Minibinder variants against a Bacteroidota coenzyme A pyrophosphatase

Target, coenzyme A pyrophosphatase: MTITDLKKAFEQPLPGIKGHQLLMPSYRNALRLEAVQAKSPRRAGVLVHLFEGAQGLEVLLMKRPVYEGNHSGQISFPGGGYEEGDGSLQGTAYREAFEEVGLRKEDLLSIGALSWLYIPPSNFYVEPYVTYSEQCPELVLEEKEVAYTLSIPLSKICDRSLLRDTEVMTKYGALKVPAFHWEGDVIWGATAMILGELSALFS

Starting binder: QRKGKPTPEEREEFADLLPNLAEAIRKKMSKEIINERKEKVEKMIDELFGDKAEKGKKIFEKAYKDKDLGDIAYPKLMQLAMQ

Predicted structure:
């Protein structure tokens, strides 16, 4: 998989729900945009950054810090909630990526947007924005937001060799979800659904 | 509990109740509105969860008390509602 393949994939209609459904937990339902808009959702942007690594294109992810009463070790893209001055959710994605992992917008090539997601419990509408670099810039981690980063070969996401049904333990008990597994990390929920759509671009 | 499995429509109604309650709390709506929505959630748990209703109410009460109706409690409650 090359940057040329990635750019070409974005010339086609996005997989959307078909991609999300690859990783959609059984308890989630797809909602129409009009239904989501009617809830007056909070807005978030995330950055799906791809870079040239040892095994071709790699997807940058990060692990949130673990603390009591919250979700331990969730894997996510850089990103967060919209703030005044961002101008757009793409602006939000760039600002958060700089703040959390030190990615500078001027070093990144904008490729395109993936389909939006809605996260019912937090009432968040999320837009993922795809970027590229010939190599990952030196990262500067915001320790309050990021425990560590990881990168997954895009080829492993696309061949789905990392995908399996998984029991995750929560403070409310076991939760069975589809997930990607990478070097001891378990990626599920919204992050996994975005990876599902990214995978479906190359199907 | 004696009704059999929830219909798709009943599951969708429950799926909306939790976020609506969480939003009422986040927006600091009136105590009357918050209590009304809380009671609707409890009633739906009793009506839809069958033999899982006590477990569902325990999870809901803990999440409500901890102000944590969001990312993890919602999925678990939805999973129980589907069984």
């Amino acid at each position: 998989m090359t940057i040329t393949d990635l750019k070409k994939a974005f010339e086609q209609p996005l997989p959307g729900i078909k991609g999300h459904q690859l990783l959609m937990p059984s308890y989630r339902n797809a909602l129409r945009l009009e239904a989501v808009q009617a809830k007056s959702p909070r807005r978030a942007g995330v950055l799906v950054h791809l870079f040239e690594g040892a095994q071709g294109l790699e997807v940058l992810l990060m692990k949130r810090p673990v603390y009591e009463g919250n979700h331990s070790g969730q894997i996510s893209f850089p990103g967060g909630g919209y703030e005044e001055g961002d101008g757009s959710l793409q602006g939000t994605a760039y600002r958060e990526a700089f703040e959390e992992v030190g990615l500078r917008k001027e070093d990144l090539l904008s490729i395109g947007a993936l389909s939006w997601l809605y996260i019912p419990p937090s009432n968040f509408y999320v837009e993922p924005y795809v970027t590229y670099s010939e190599q990952c810039p030196e990262l500067v981690l915001e320790e309050k937001e990021v425990a560590y980063t990881l990168s997954i070969p895009l080829s492993k996401i696309c061949d789905r060799s990392l995908l399996r049904d998984t029991e995750v333990m929560t403070k409310y008990g076991a939760l069975k979800v589809p997930a990607f597994h990478w070097e001891g990390d378990v990626i599920w929920g919204a992050t996994a659904m975005i990876l599902g759509e990214l995978s479906a671009l190359f199907s | 509990q004696r009704k059999g499995k929830p219909t798709p429509e009943e599951r969708e109604e429950f799926a909306d109740l939790l976020p609506n309650l969480a939003e009422a709390i986040r927006k600091k709506m009136s105590k009357e509105i918050i209590n009304e929505r809380k009671e609707k959630v409890e009633k739906m748990i009793d009506e839809l969860f069958g033999d899982k209703a006590e477990k569902g109410k325990k999870i809901f009460e803990k999440a409500y008390k901890d102000k944590d109706l969001g990312d993890i409690a919602y999925p678990k409650l939805m999973q129980l509602a589907m069984q």

All structures and effects on binding were computed, not measured, and each outcome reflects how a predicted interface was rated.

1. The mutation p.Met82Arg replaced a methionine on binder helix 4 that lay against target Ser26 and Tyr27. Taken alone, this variant was predicted to bind less tightly than the starting design, which remained the working design. The binder could no longer be placed with confidence. A charged side chain may have suited the Tyr27 surface less well than methionine.

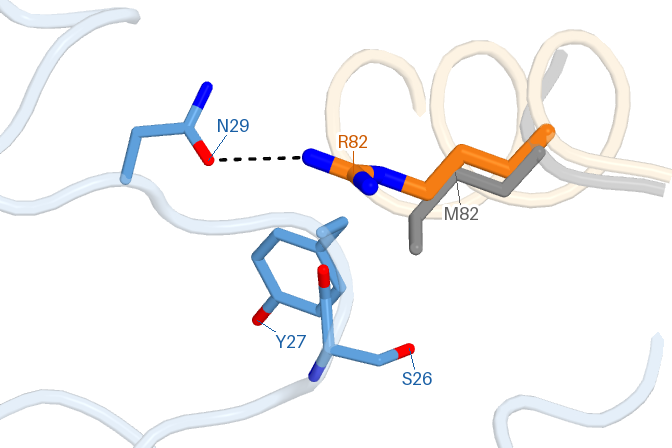
Close-up of p.Met82Arg, with the old side chain gray, the new one orange, and target Ser26, Tyr27 and Asn29 blue. In every panel, a dashed line is a polar contact in that particular model; some don't hold up in repeat predictions, and the text doesn't count them.

2. The mutation p.Asp68Glu lengthened a binder loop residue that formed a salt bridge with target Lys171 and a hydrogen bond with target Tyr172. The predicted outcome was little change in affinity, and it was not kept. Glu68 retained both bonds, probably explaining the tie, and touched target Asn70, while binder Ile72 lost contact with target His71.

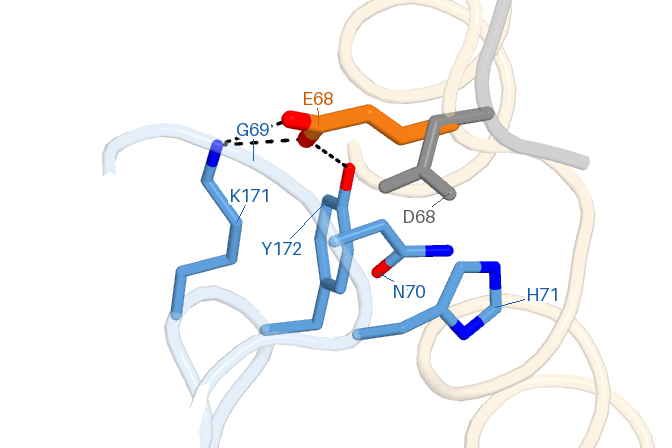
Close-up of p.Asp68Glu with target Asn70, His71, Lys171 and Tyr172.

3. Here p.Gly70Phe and p.Lys76Trp were examined. Binder loop residue Gly70 had grazed target Pro121, while Lys76 on helix 4 had rested on target Tyr172 and hydrogen-bonded to the backbone of target Ala174. Predicted binding was diminished, and both were dropped. No reliable complex emerged. Either bulky ring might have caused crowding, but their effects could not be separated.

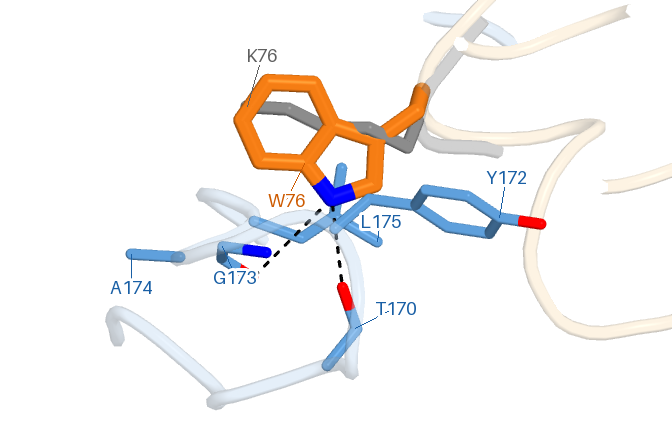
Close-up of p.Lys76Trp with target Tyr172, Gly173 and Ala174.

4. The mutation p.Leu69Tyr altered a binder loop residue without steady target contact, and p.Lys76Thr replaced the lysine touching target Tyr172 and Ala174. Together, they were predicted to bind about as tightly as the working design, which stood. Thr76 kept the Tyr172 contact but lost the hydrogen bond to Ala174, suggesting that this bond was dispensable. Tyr69 found no steady partner.

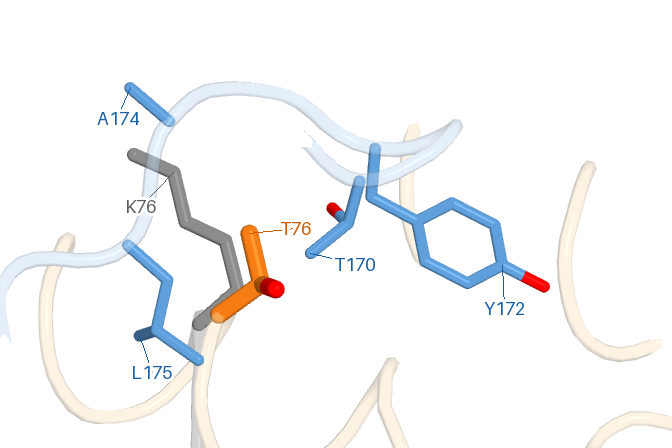
Close-up of p.Lys76Thr with target Tyr172, Ala174 and Leu175.

5. The pair p.Ala63Asp and p.Asp68Met changed binder helix 3 and the following loop. Both original residues touched target Tyr172, and Asp68 also paired with target Lys171. The predicted outcome was a loss of affinity, and neither was retained. The binding mode became uncertain. Placing a charge against the ring or removing the salt bridge could each have been responsible.

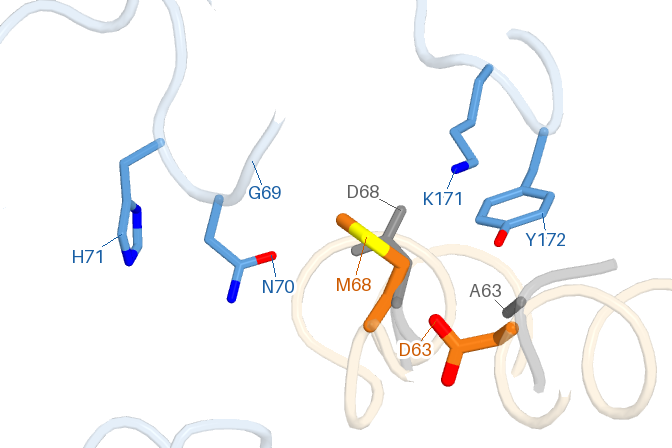
Close-up of p.Ala63Asp and p.Asp68Met with target Asn70, Lys171 and Tyr172.

6. Here p.Met78Phe and p.Met82Ile were examined, replacing two helix 4 methionines that leaned on target Tyr27. Modelled binding was weakened, and the pair was set aside. No dependable placement was found. Flexible methionines may have fitted around Tyr27 better than a rigid ring or a branched chain, though neither mutation was isolated.

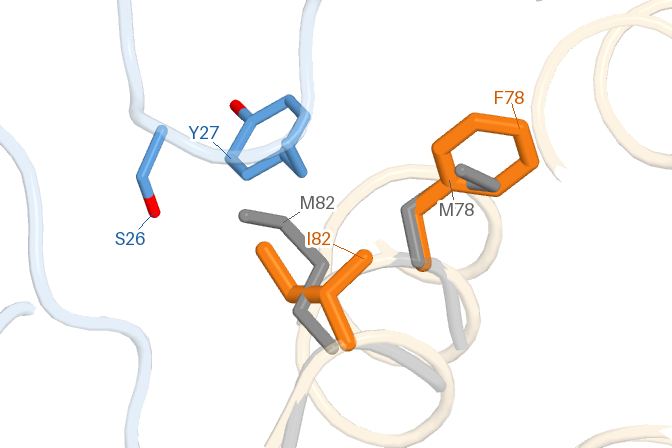
Close-up of p.Met78Phe and p.Met82Ile with target Ser26 and Tyr27.

7. The mutation p.Pro19Met replaced a proline in binder helix 1 that sat against target Pro120. Taken alone, this variant was predicted to bind more tightly, and it became the working design. Met19 contacted target Pro121 and Asn123. Binder Arg11 gained a hydrogen bond to target Asn29, and binder Glu12 reached target Leu31 and formed a salt bridge with target Lys39, although binder Glu23 and Ile72 each lost a contact. Removing a helix-distorting proline plausibly let helix 1 settle along the target.

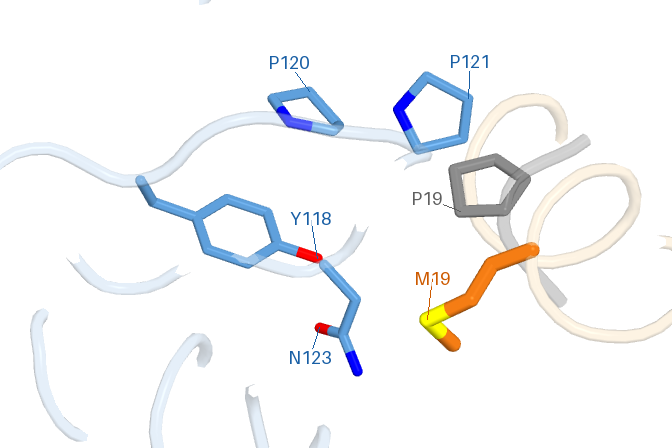
Close-up of p.Pro19Met with target Pro120, Pro121 and Asn123.

8. The mutation p.Tyr74Leu removed a helix 4 ring that lay on target Pro120 and Pro121. The predicted outcome was lower affinity, so tyrosine stayed. Leu74 still touched both prolines, but other contacts lapsed, including that of binder Leu18 with target Pro121. Aromatic faces pair well with proline rings, and leucine probably offered a poorer fit.

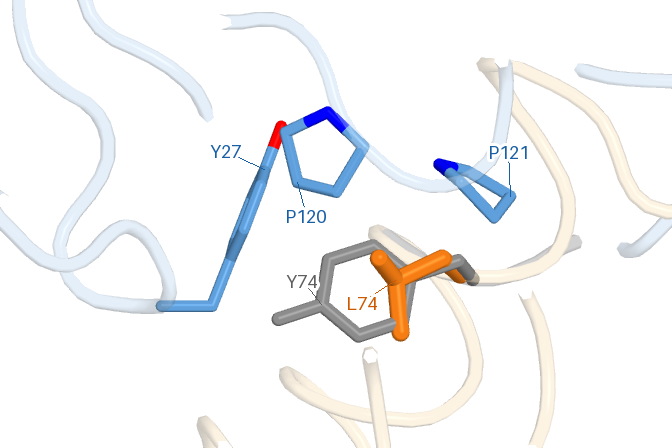
Close-up of p.Tyr74Leu with target Tyr27, Pro120 and Pro121.

9. Here p.Ala15Ile and p.Glu23Asp were examined on binder helix 1. Ala15 had only brushed target Pro120 and Pro121, and Glu23 had no steady target partner. Computed binding was diminished, and neither was kept. Ile15 pressed on Pro120 and Asp23 remained unengaged, while binder Met19 lost target Pro121. Crowding by isoleucine or aspartate's lower helix propensity might have contributed.

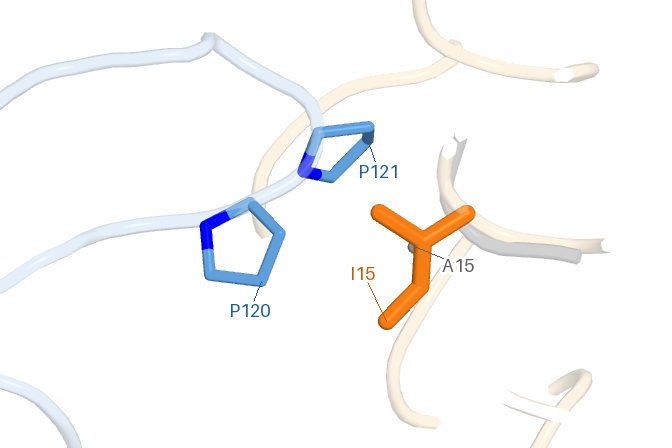
Close-up of p.Ala15Ile with target Pro120 and Pro121.

10. The mutation p.Pro8Glu changed a residue early in binder helix 1 that scarcely reached target Asn29. On its own, it was expected to match the working design in affinity and was not adopted. Glu8 lay against Asn29 and hydrogen-bonded to it through the binder backbone, so the new charge apparently added little.

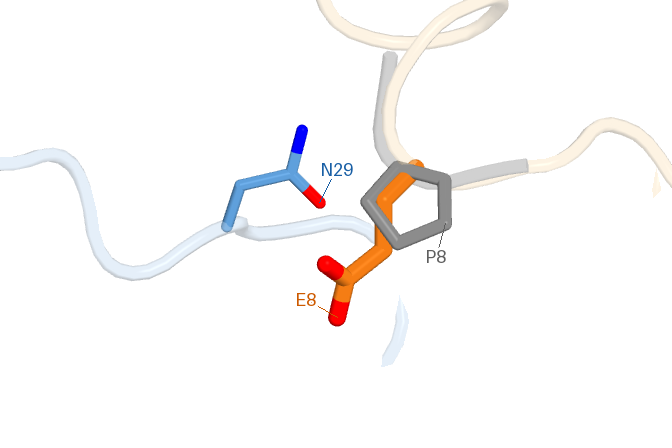
Close-up of p.Pro8Glu with target Asn29.

11. The mutation p.Lys76Tyr replaced the helix 4 lysine that touched target Tyr172 and Gly173 and bonded to the backbone of target Ala174. The predicted outcome was a gain of affinity, and it was carried forward. Tyr76 covered all three residues and hydrogen-bonded to the Tyr172 backbone, while binder Gln79 picked up a bond to the Ala174 backbone. A flat ring likely matched this stretch better than a flexible, charged chain.

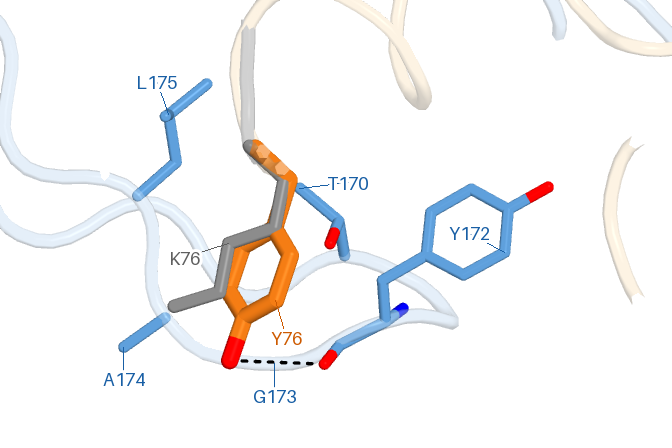
Close-up of p.Lys76Tyr with target Tyr172, Gly173 and Ala174.

12. Here p.Pro8Asn and p.Met82Val were examined. In the working design, the Pro8 backbone hydrogen-bonded to target Asn29, and Met82 rested on target Tyr27. Predicted binding was reduced, and both were discarded. Asn8 touched Asn29 without the bond, and the shorter Val82 made no lasting target contact. Either loss could have mattered.

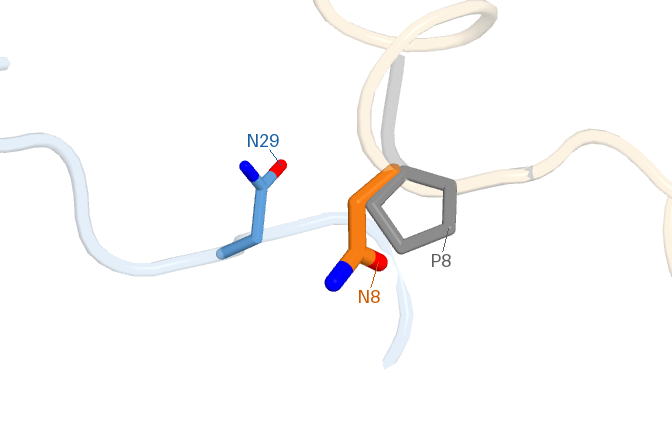
Close-up of p.Pro8Asn with target Asn29.

13. The pair p.Ile59Pro and p.Asp71Asn altered a helix 3 contact with target Tyr172 and a helix 4 contact with target His71, respectively. This variant was predicted to bind less tightly than the working design and was dropped. Pro59 hardly reached Tyr172, whereas Asn71 touched target Asn70 and hydrogen-bonded to target Gln74 and the target Gly69 backbone. A proline within helix 3 may have outweighed those bonds, though it was not tested separately.

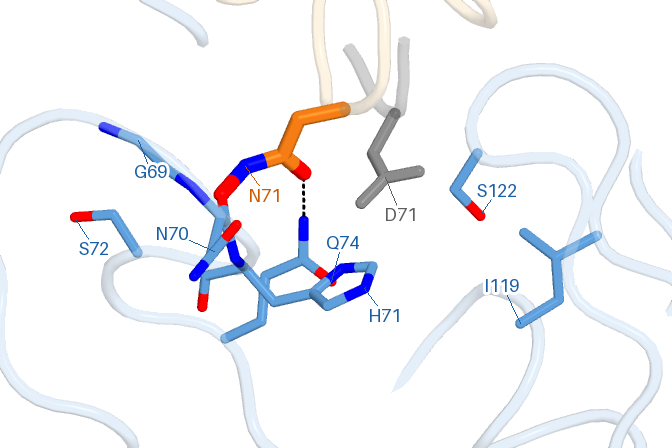
Close-up of p.Asp71Asn with target Gly69, Asn70, His71 and Gln74.

14. The mutation p.Lys67Gly removed a binder loop side chain that skimmed target Asn70. The predicted outcome was essentially unchanged affinity, and lysine stayed. Gly67 had no steady target contact, suggesting that the position contributed little.

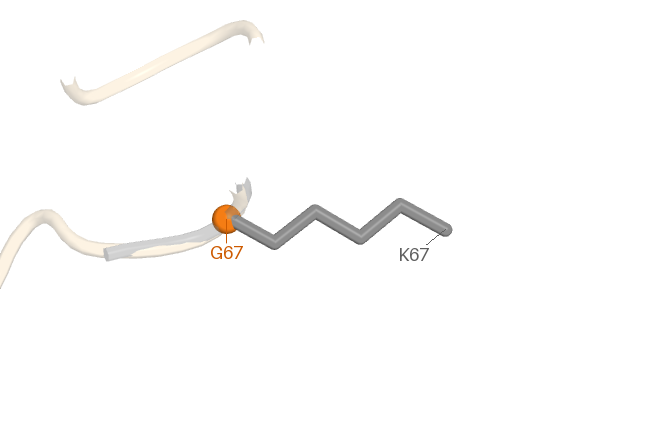
Close-up of p.Lys67Gly, with no target residue near enough to draw.

15. Here p.Asp71Glu was examined, extending the helix 4 aspartate that lay against target His71. Modelled binding was largely unaffected, and the working design stood. Glu71 only grazed target Asn70, His71, Gln74 and Ser122, so its extra reach seemingly found no firm partner.

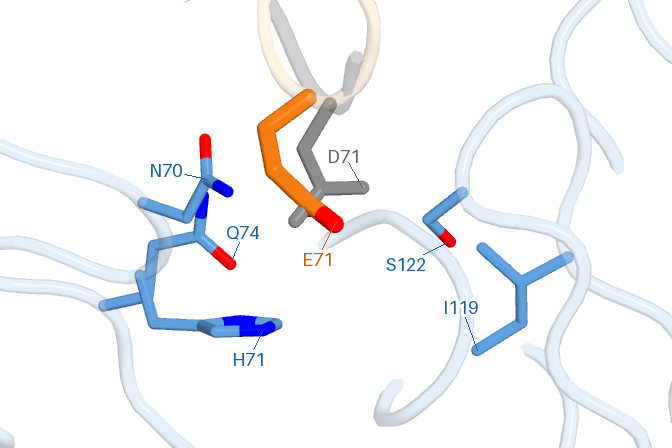
Close-up of p.Asp71Glu with target Asn70, His71, Gln74 and Ser122.

16. The mutation p.Leu69Tyr enlarged a binder loop residue in marginal contact with target Pro121. Taken alone, the variant was predicted to bind about as tightly as the working design and was not kept. Tyr69 stayed equally peripheral, which may explain the tie, although binder Asp68 lost its salt bridge with target Lys171 and binder Ile72 parted from target Trp188.

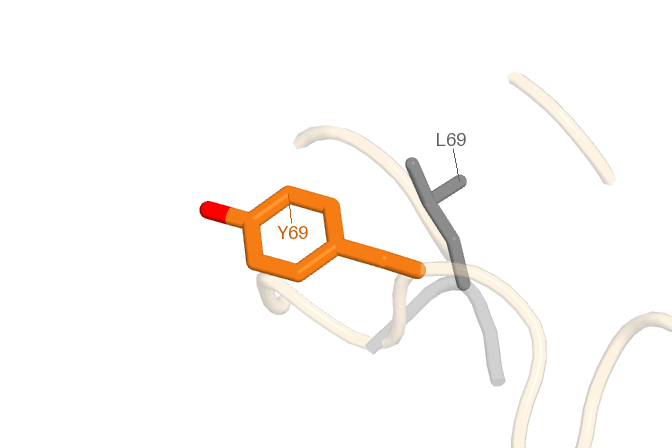
Close-up of p.Leu69Tyr, with no target residue within drawing range.

17. The mutation p.Gln79Asn shortened a helix 4 residue that touched target Leu175 and hydrogen-bonded to the backbone of target Ala174 and Lys176. The predicted outcome was a loss of affinity, so glutamine remained. Asn79 kept the Leu175 contact but made neither bond, presumably because its amide fell short of the strand.

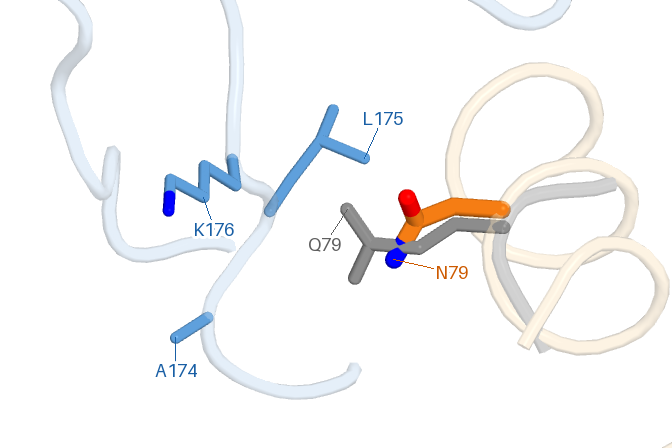
Close-up of p.Gln79Asn with target Ala174, Leu175 and Lys176.

18. Here p.Asp71Glu and p.Pro75Asp were examined on binder helix 4. Asp71 had touched target His71, and Pro75 had sat against target Tyr27 and Leu175. Predicted binding was enhanced, and both entered the working design. Asp75 kept the proline's contacts and added a salt bridge with target Arg28. Glu71 met target Ile119 and hydrogen-bonded to the side chain and backbone of target Ser122, while binder Tyr74 lost target Pro120. Because p.Asp71Glu alone had been neutral, the gain probably required Asp75, through its salt bridge or by helping to reposition Glu71.

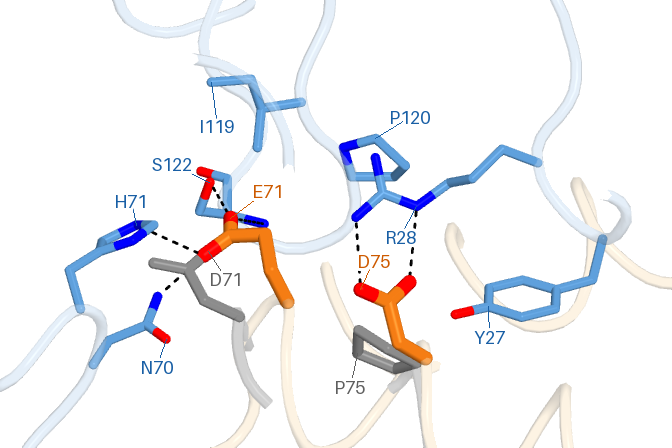
Close-up of p.Asp71Glu and p.Pro75Asp with target Tyr27, Arg28, Ile119 and Ser122.

The best design overall was variant 18, which carried p.Pro19Met, p.Asp71Glu, p.Pro75Asp and p.Lys76Tyr. Its interface was confidently modelled, and its predicted binding was far better than that of the starting design.

Final binder: QRKGKPTPEEREEFADLLMNLAEAIRKKMSKEIINERKEKVEKMIDELFGDKAEKGKKIFEKAYKDKDLGEIAYDYLMQLAMQ

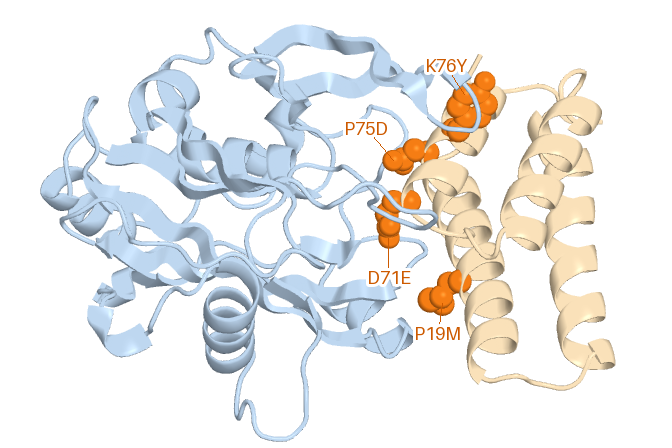
The final complex, with the target pale blue, the binder pale orange and side chains that differ from the start as orange spheres.

The predictions favored a binder that surrounded target Tyr172 with Ile59, Ala63, Ile72 and Ala73, joined by a tyrosine at position 76. They also favored glutamine at binder position 79, long enough to reach the target strand backbone. Beside target Pro121, the preferred binder residues were methionine at 19 and an aromatic ring at 74, while methionines at 78 and 82, near target Tyr27, were never bettered. Binder acids met the target's positive charges: Glu12 and Asp16 at Lys39, either acid at position 68 at Lys171, and Asp75 at Arg28, the last accompanied by binder Glu71 bonding to target Ser122.

The predictions argued against shortening binder Gln79, trading Tyr74 for leucine or placing arginine at 82. Less directly, they disfavored prolines within the contacting helices, at 19, 59 and 75. Single changes at peripheral binder positions 8, 67 and 69 offered no predicted benefit.